Designing a nanobody against a Brevundimonas BamE domain protein

The target, an outer membrane protein assembly factor BamE domain-containing protein from Brevundimonas: MIRLTSAAFAAALVLSGCASIGTNYNPAVLAQLTPGMTEAEVIARMGTPNSRTVLHDGTTSLMWLHSSATAFGTGGAKSAAILLDRDGRFVRVITTTETKLN

The starting binder, a 122-residue nanobody: QVQLVESGGGVVQAGGSLRLSCAASGSTSRINAMAWYRQAPGNVRRLVAAINVATGFTNYEDSVRGRFTISRDNAENTVSLQMNSLKPEDTAIYYCNVYTLSPNGFGGEDSWGQGTQVTVSS

The site on the target comprised a helical stretch (L30 to Q32), the loop after it (L33 to M37), the loop residue D87 and a strand from F90 to E98. At the start, the nanobody's CDR1 and CDR2 met the helix and adjoining loop, CDR3 lay along the strand, and framework R46 formed a salt bridge with target D87. Numbering is sequential along each chain, with no antibody scheme, and every replacement was made in the binder. All structures and effects on binding described here were computed, not measured.

1. The replacement N52H, in CDR2, was predicted to bind far worse than the starting design. N52 had rested against target T34 and formed hydrogen bonds with it and with the backbone of A31. With histidine, the binder could not be placed reliably. Probably the larger, rigid ring could not reproduce the bonding geometry of a small amide. The starting design remained the running best.

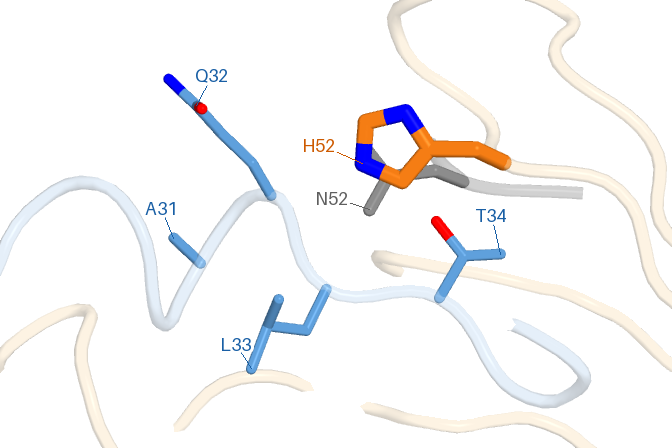
N52H near target A31, Q32, L33 and T34, with the old side chain in gray, the new one in orange and the target's residues in blue. Dashes in these pictures mark polar contacts in a single prediction; the text counts only contacts that most of the models share.

2. With Y99D, in CDR3, predicted binding was much weaker than for the running best. The tyrosine had lain against target F90 and R92 and hydrogen-bonded to the backbone of V93. Aspartate might seem a natural partner for R92, but no dependable complex emerged. One possible reason is the cost of stripping water from a short, charged side chain in a partly nonpolar spot. The replacement was dropped.

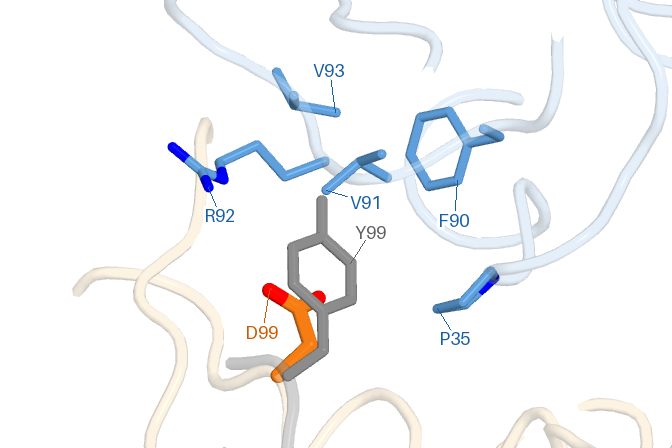
Y99D laid onto the earlier design's pose, with target F90, V91, R92 and V93.

3. L101A, also in CDR3, was predicted to be very harmful, and was discarded. The leucine had touched both target A31 in the helix and V93 in the strand. The alanine design had no well-defined position on the target, which suggests that a methyl group was too small to bridge those nonpolar surfaces.

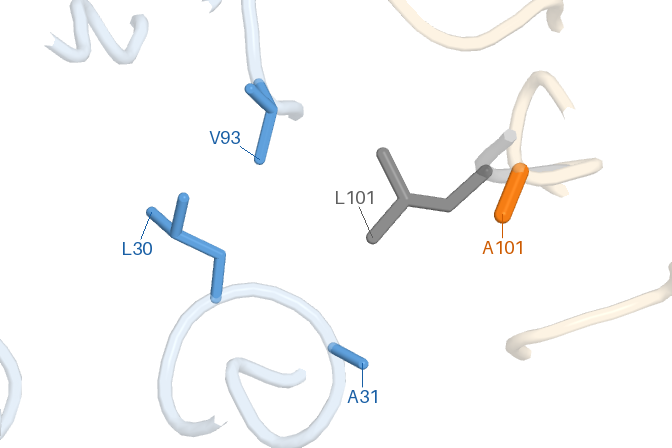
L101A beside target L30, A31 and V93.

4. Y99T scored far above the running best and took its place. Threonine stayed against target R92 but gave up the tyrosine's contact with F90 and its hydrogen bond to V93. Elsewhere, binder N52 gained contact with Q32 and a hydrogen bond to the L33 backbone, the backbone of binder G108 bonded to R92, and binder F57 lost contact with M37. A compact, neutral residue may have let the surrounding loops settle better, without the bulk of tyrosine or the charge of aspartate.

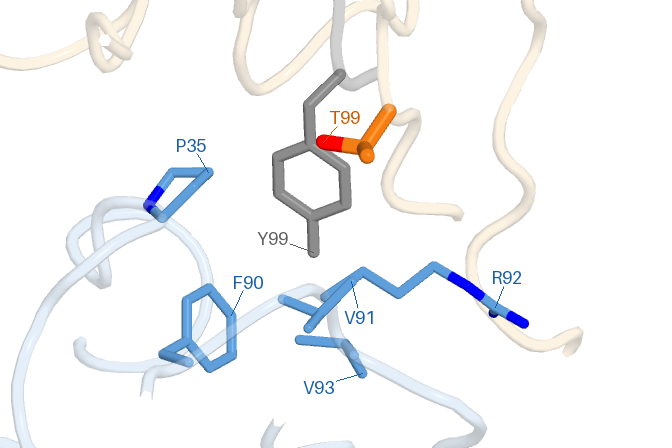
Y99T with target P35, F90, V91, R92 and V93.

5. G105Y, in CDR3, left predicted binding about the same. In the running best, the glycine only grazed target T95 and T96. The tyrosine formed a hydrogen bond to T96 through its backbone, an interaction that does not need an aromatic ring. The added bulk brought no evident benefit, and glycine stayed.

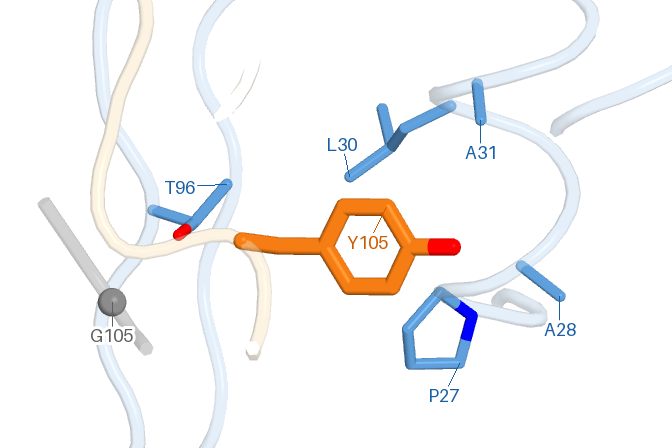
G105Y, with the old binder laid onto the new pose, near target P27, A28, L30, A31 and T96.

6. The neighboring replacement F106Y scored level with the running best and was not kept. Phenylalanine had only brushed target T96, and tyrosine brushed T95 and T96, while binder F57 regained its contact with M37. At this edge of the interface, the extra hydroxyl found no hydrogen-bonding partner on the target.

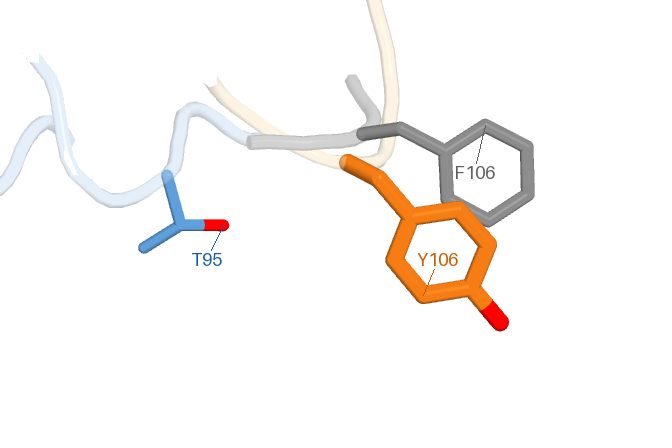
F106Y near target T95.

7. A33N, in CDR1, was predicted to stabilize the complex, and this design became the running best. Asparagine preserved the alanine's contact with target P35 and added a hydrogen bond to the backbone of target L33. Next door, binder N32 gained one to the A31 backbone. Loops and helix ends often leave backbone groups free, and a short amide appeared well suited to reach them here.

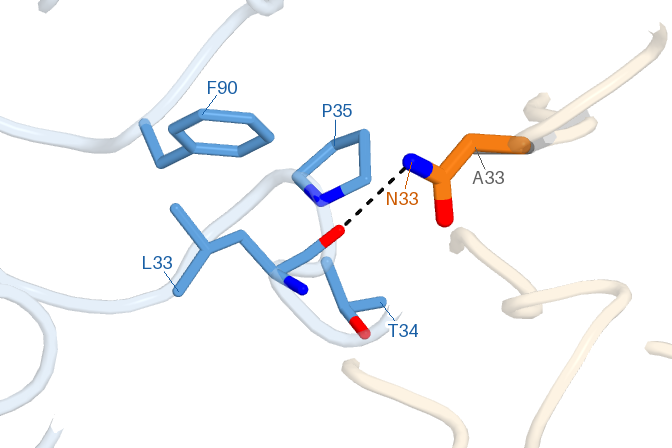
A33N beside target L33, T34, P35 and F90.

8. P103R, in CDR3, made no real difference to predicted binding. Proline had been in marginal contact with target T96, and arginine made no lasting contact with the target at all. That such different residues scored alike suggested an exposed position contributing little. The running best kept its proline.

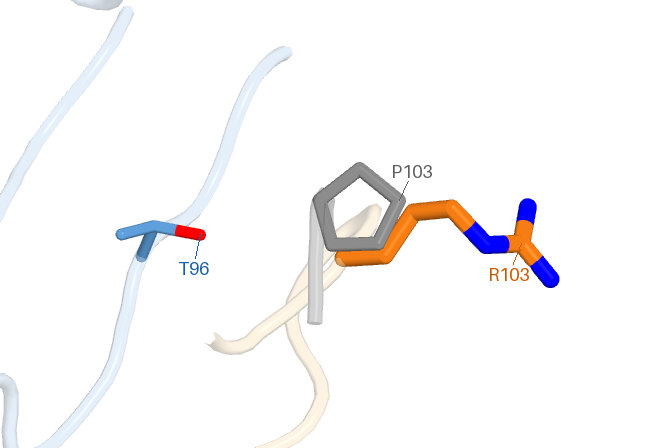
P103R near target T96.

9. With S102P, in CDR3, the design was predicted to bind better and became the running best, now carrying Y99T, A33N and S102P. Proline retained the serine's backbone hydrogen bond to target T96 and added close contact with V93 and T95. Binder N104 came to rest against T97, while the backbone pairing of binder G108 moved from V93 to I94. The ring probably supplied nonpolar surface, and may also have held CDR3 in a shape that suited the strand.

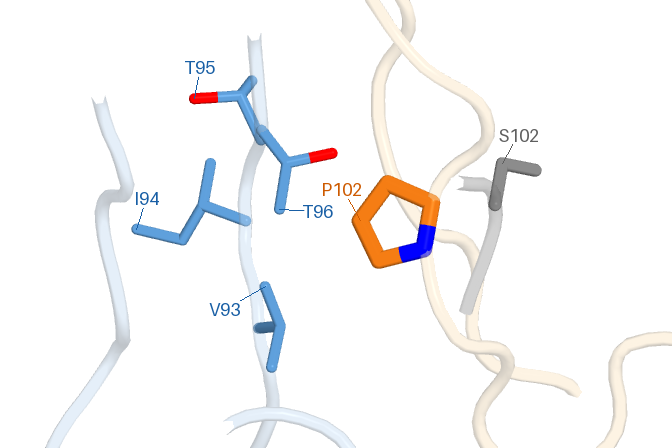
S102P along target V93, I94, T95 and T96.

10. G108F, in CDR3, was predicted to destabilize the complex and was rejected. Glycine had paired backbone to backbone with target I94. Phenylalanine instead leaned on R92 and I94, and binder T99 lost contact with R92, although binder D110 formed a salt bridge there. The new contacts apparently did not repay the loss of the close main-chain approach that glycine allowed.

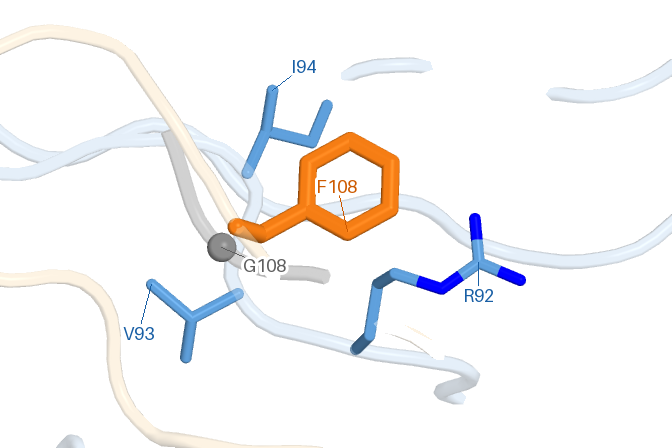
G108F beside target R92, V93 and I94.

11. T100G, in CDR3, was predicted to be harmless but no help, so threonine stayed. Both residues made only glancing contact with target V93. Elsewhere, binder N52 gained a hydrogen bond to T34, binder P102 gained contact with T96, and binder D110 formed a salt bridge with R92. These additions did not translate into stronger predicted binding, and the contacts alone did not show why.

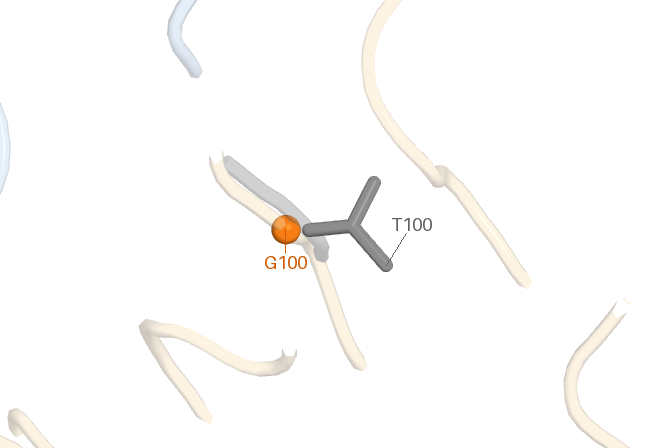
T100G, with no target residue close enough to be drawn.

12. F106Y was tried again, now alongside N33 and P102, and scored about the same as the running best. Either ring only skimmed target I94, T95 and T96. The hydroxyl thus seemed immaterial in both backgrounds, and phenylalanine was retained.

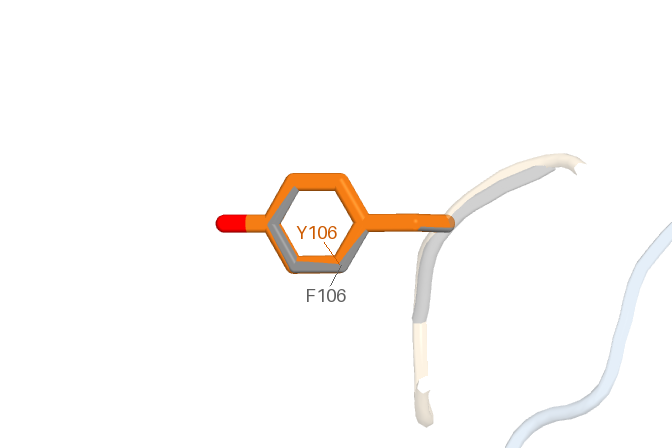
F106Y, with no target residue near enough to appear.

13. Predicted binding was essentially unchanged by G107S, in CDR3. Serine, like glycine, lay at the fringe of target I94 and T95 and made no hydrogen bond to them. There was apparently room for a small side chain but little for it to do, and the running best stood.

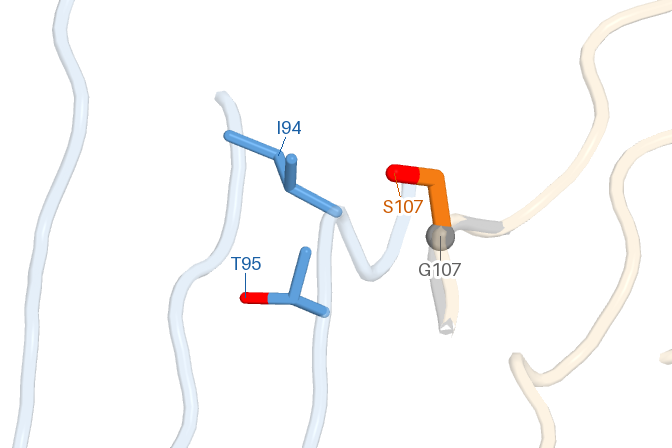
G107S near target I94 and T95.

14. G105I scored below the running best and was set aside. By this stage the glycine paired backbone to backbone with target T96, whereas isoleucine lost that bond and only grazed T95. Size alone was an unlikely explanation, since tyrosine had been tolerated in design 5. Isoleucine branches close to the main chain and may have disfavored the required turn, though the two replacements were tested in different backgrounds.

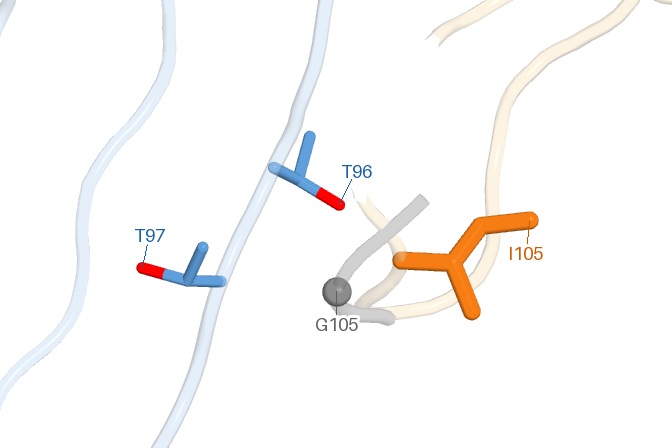
G105I near target T96 and T97.

15. For N32W, in CDR1, predicted binding was far weaker. Asparagine had rested against target A31, while tryptophan spread over L30, A31, L33, F90 and V93. Binder N52 gained a hydrogen bond to the Q32 backbone, and binder G107 paired with I94. However, binder T99 and D110 both lost contact with R92, and binder P102 with T95. The large ring may have wedged into the site and displaced CDR3, despite its own broad nonpolar contact. Asparagine was kept.

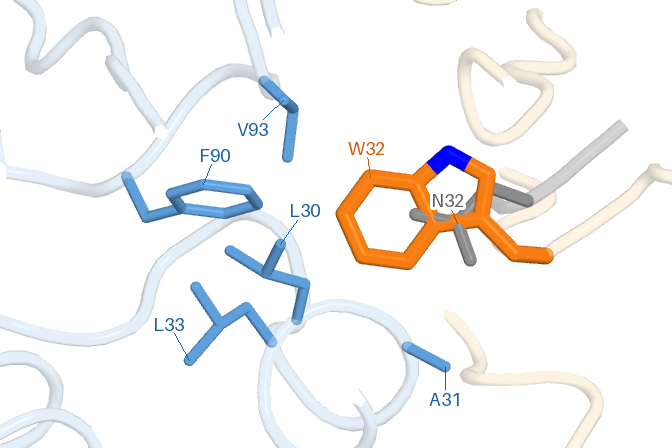
N32W among target L30, A31, L33, F90 and V93.

16. The design with D110N, in CDR3, was predicted to bind about as well as the running best, which stayed in place. Both side chains lay against target R92. Aspartate had formed a salt bridge there in some designs but not in the running best, so removing the charge presumably cost little.

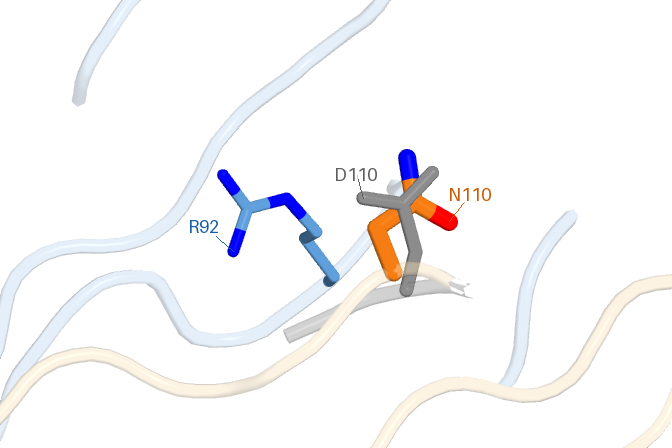
D110N beside target R92.

17. T99Y, which restored the original residue, was predicted to bind worse and was not adopted. Tyrosine kept the contact with target R92 and recovered its hydrogen bond to the V93 backbone, and binder D110 formed a salt bridge with R92. Yet binder L101 lost contact with L30, and binder G108 lost its backbone pairing with I94. Together with design 4, this suggested that the ring made its own contacts at the expense of its neighbors' fit.

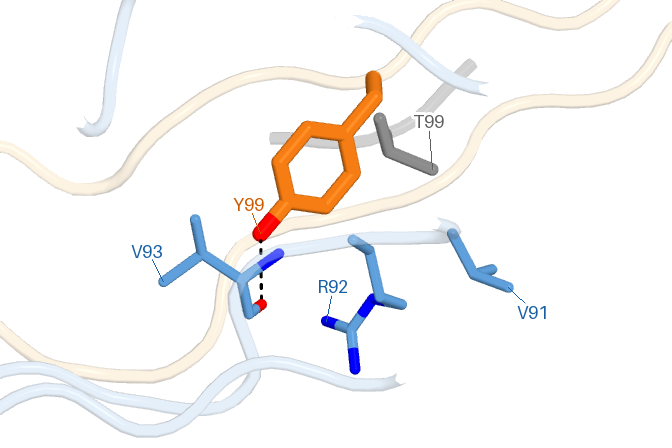
T99Y with target V91, R92 and V93.

The best design overall was design 9, carrying A33N, Y99T and S102P. It was predicted to bind far better than the start, and its interface was modelled with confidence.

Its sequence: QVQLVESGGGVVQAGGSLRLSCAASGSTSRINNMAWYRQAPGNVRRLVAAINVATGFTNYEDSVRGRFTISRDNAENTVSLQMNSLKPEDTAIYYCNVTTLPPNGFGGEDSWGQGTQVTVSS

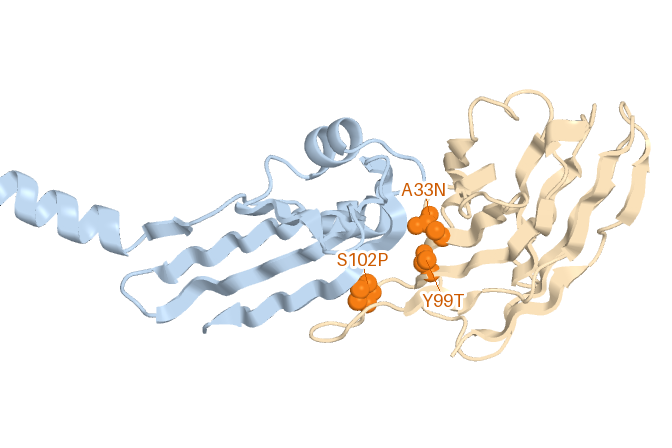
The whole final complex, with the target in pale blue, the binder in pale orange and the side chains that differ from the start as orange spheres.

At the target's helix and adjoining loop, the predictions favored small amides: binder N33 and N52 for hydrogen bonds to the backbone of target L33 and A31, and N32 resting against A31. Binder F57 over T34 and M37, N59 at P35 and G36, and the R46 salt bridge to D87 also belonged to the final interface, but were never varied.

Along the target's strand, the predictions favored a closely fitted CDR3. This meant a compact, neutral threonine at binder position 99 beside R92, a leucine at 101 spanning L30, A31 and V93, and a proline at 102 against V93 and T95. Glycines at 105 and 108 allowed backbone pairing with T96 and I94. Positions 100, 103, 106, 107 and 110 were indifferent to the replacements tried.

The predictions argued against bulky rings at binder positions 32, 52, 99 and 108, aspartate at 99, isoleucine at 105, and shrinking L101 to alanine. Above all, they favored side chains that added contact without crowding CDR3 out of its fit along the strand.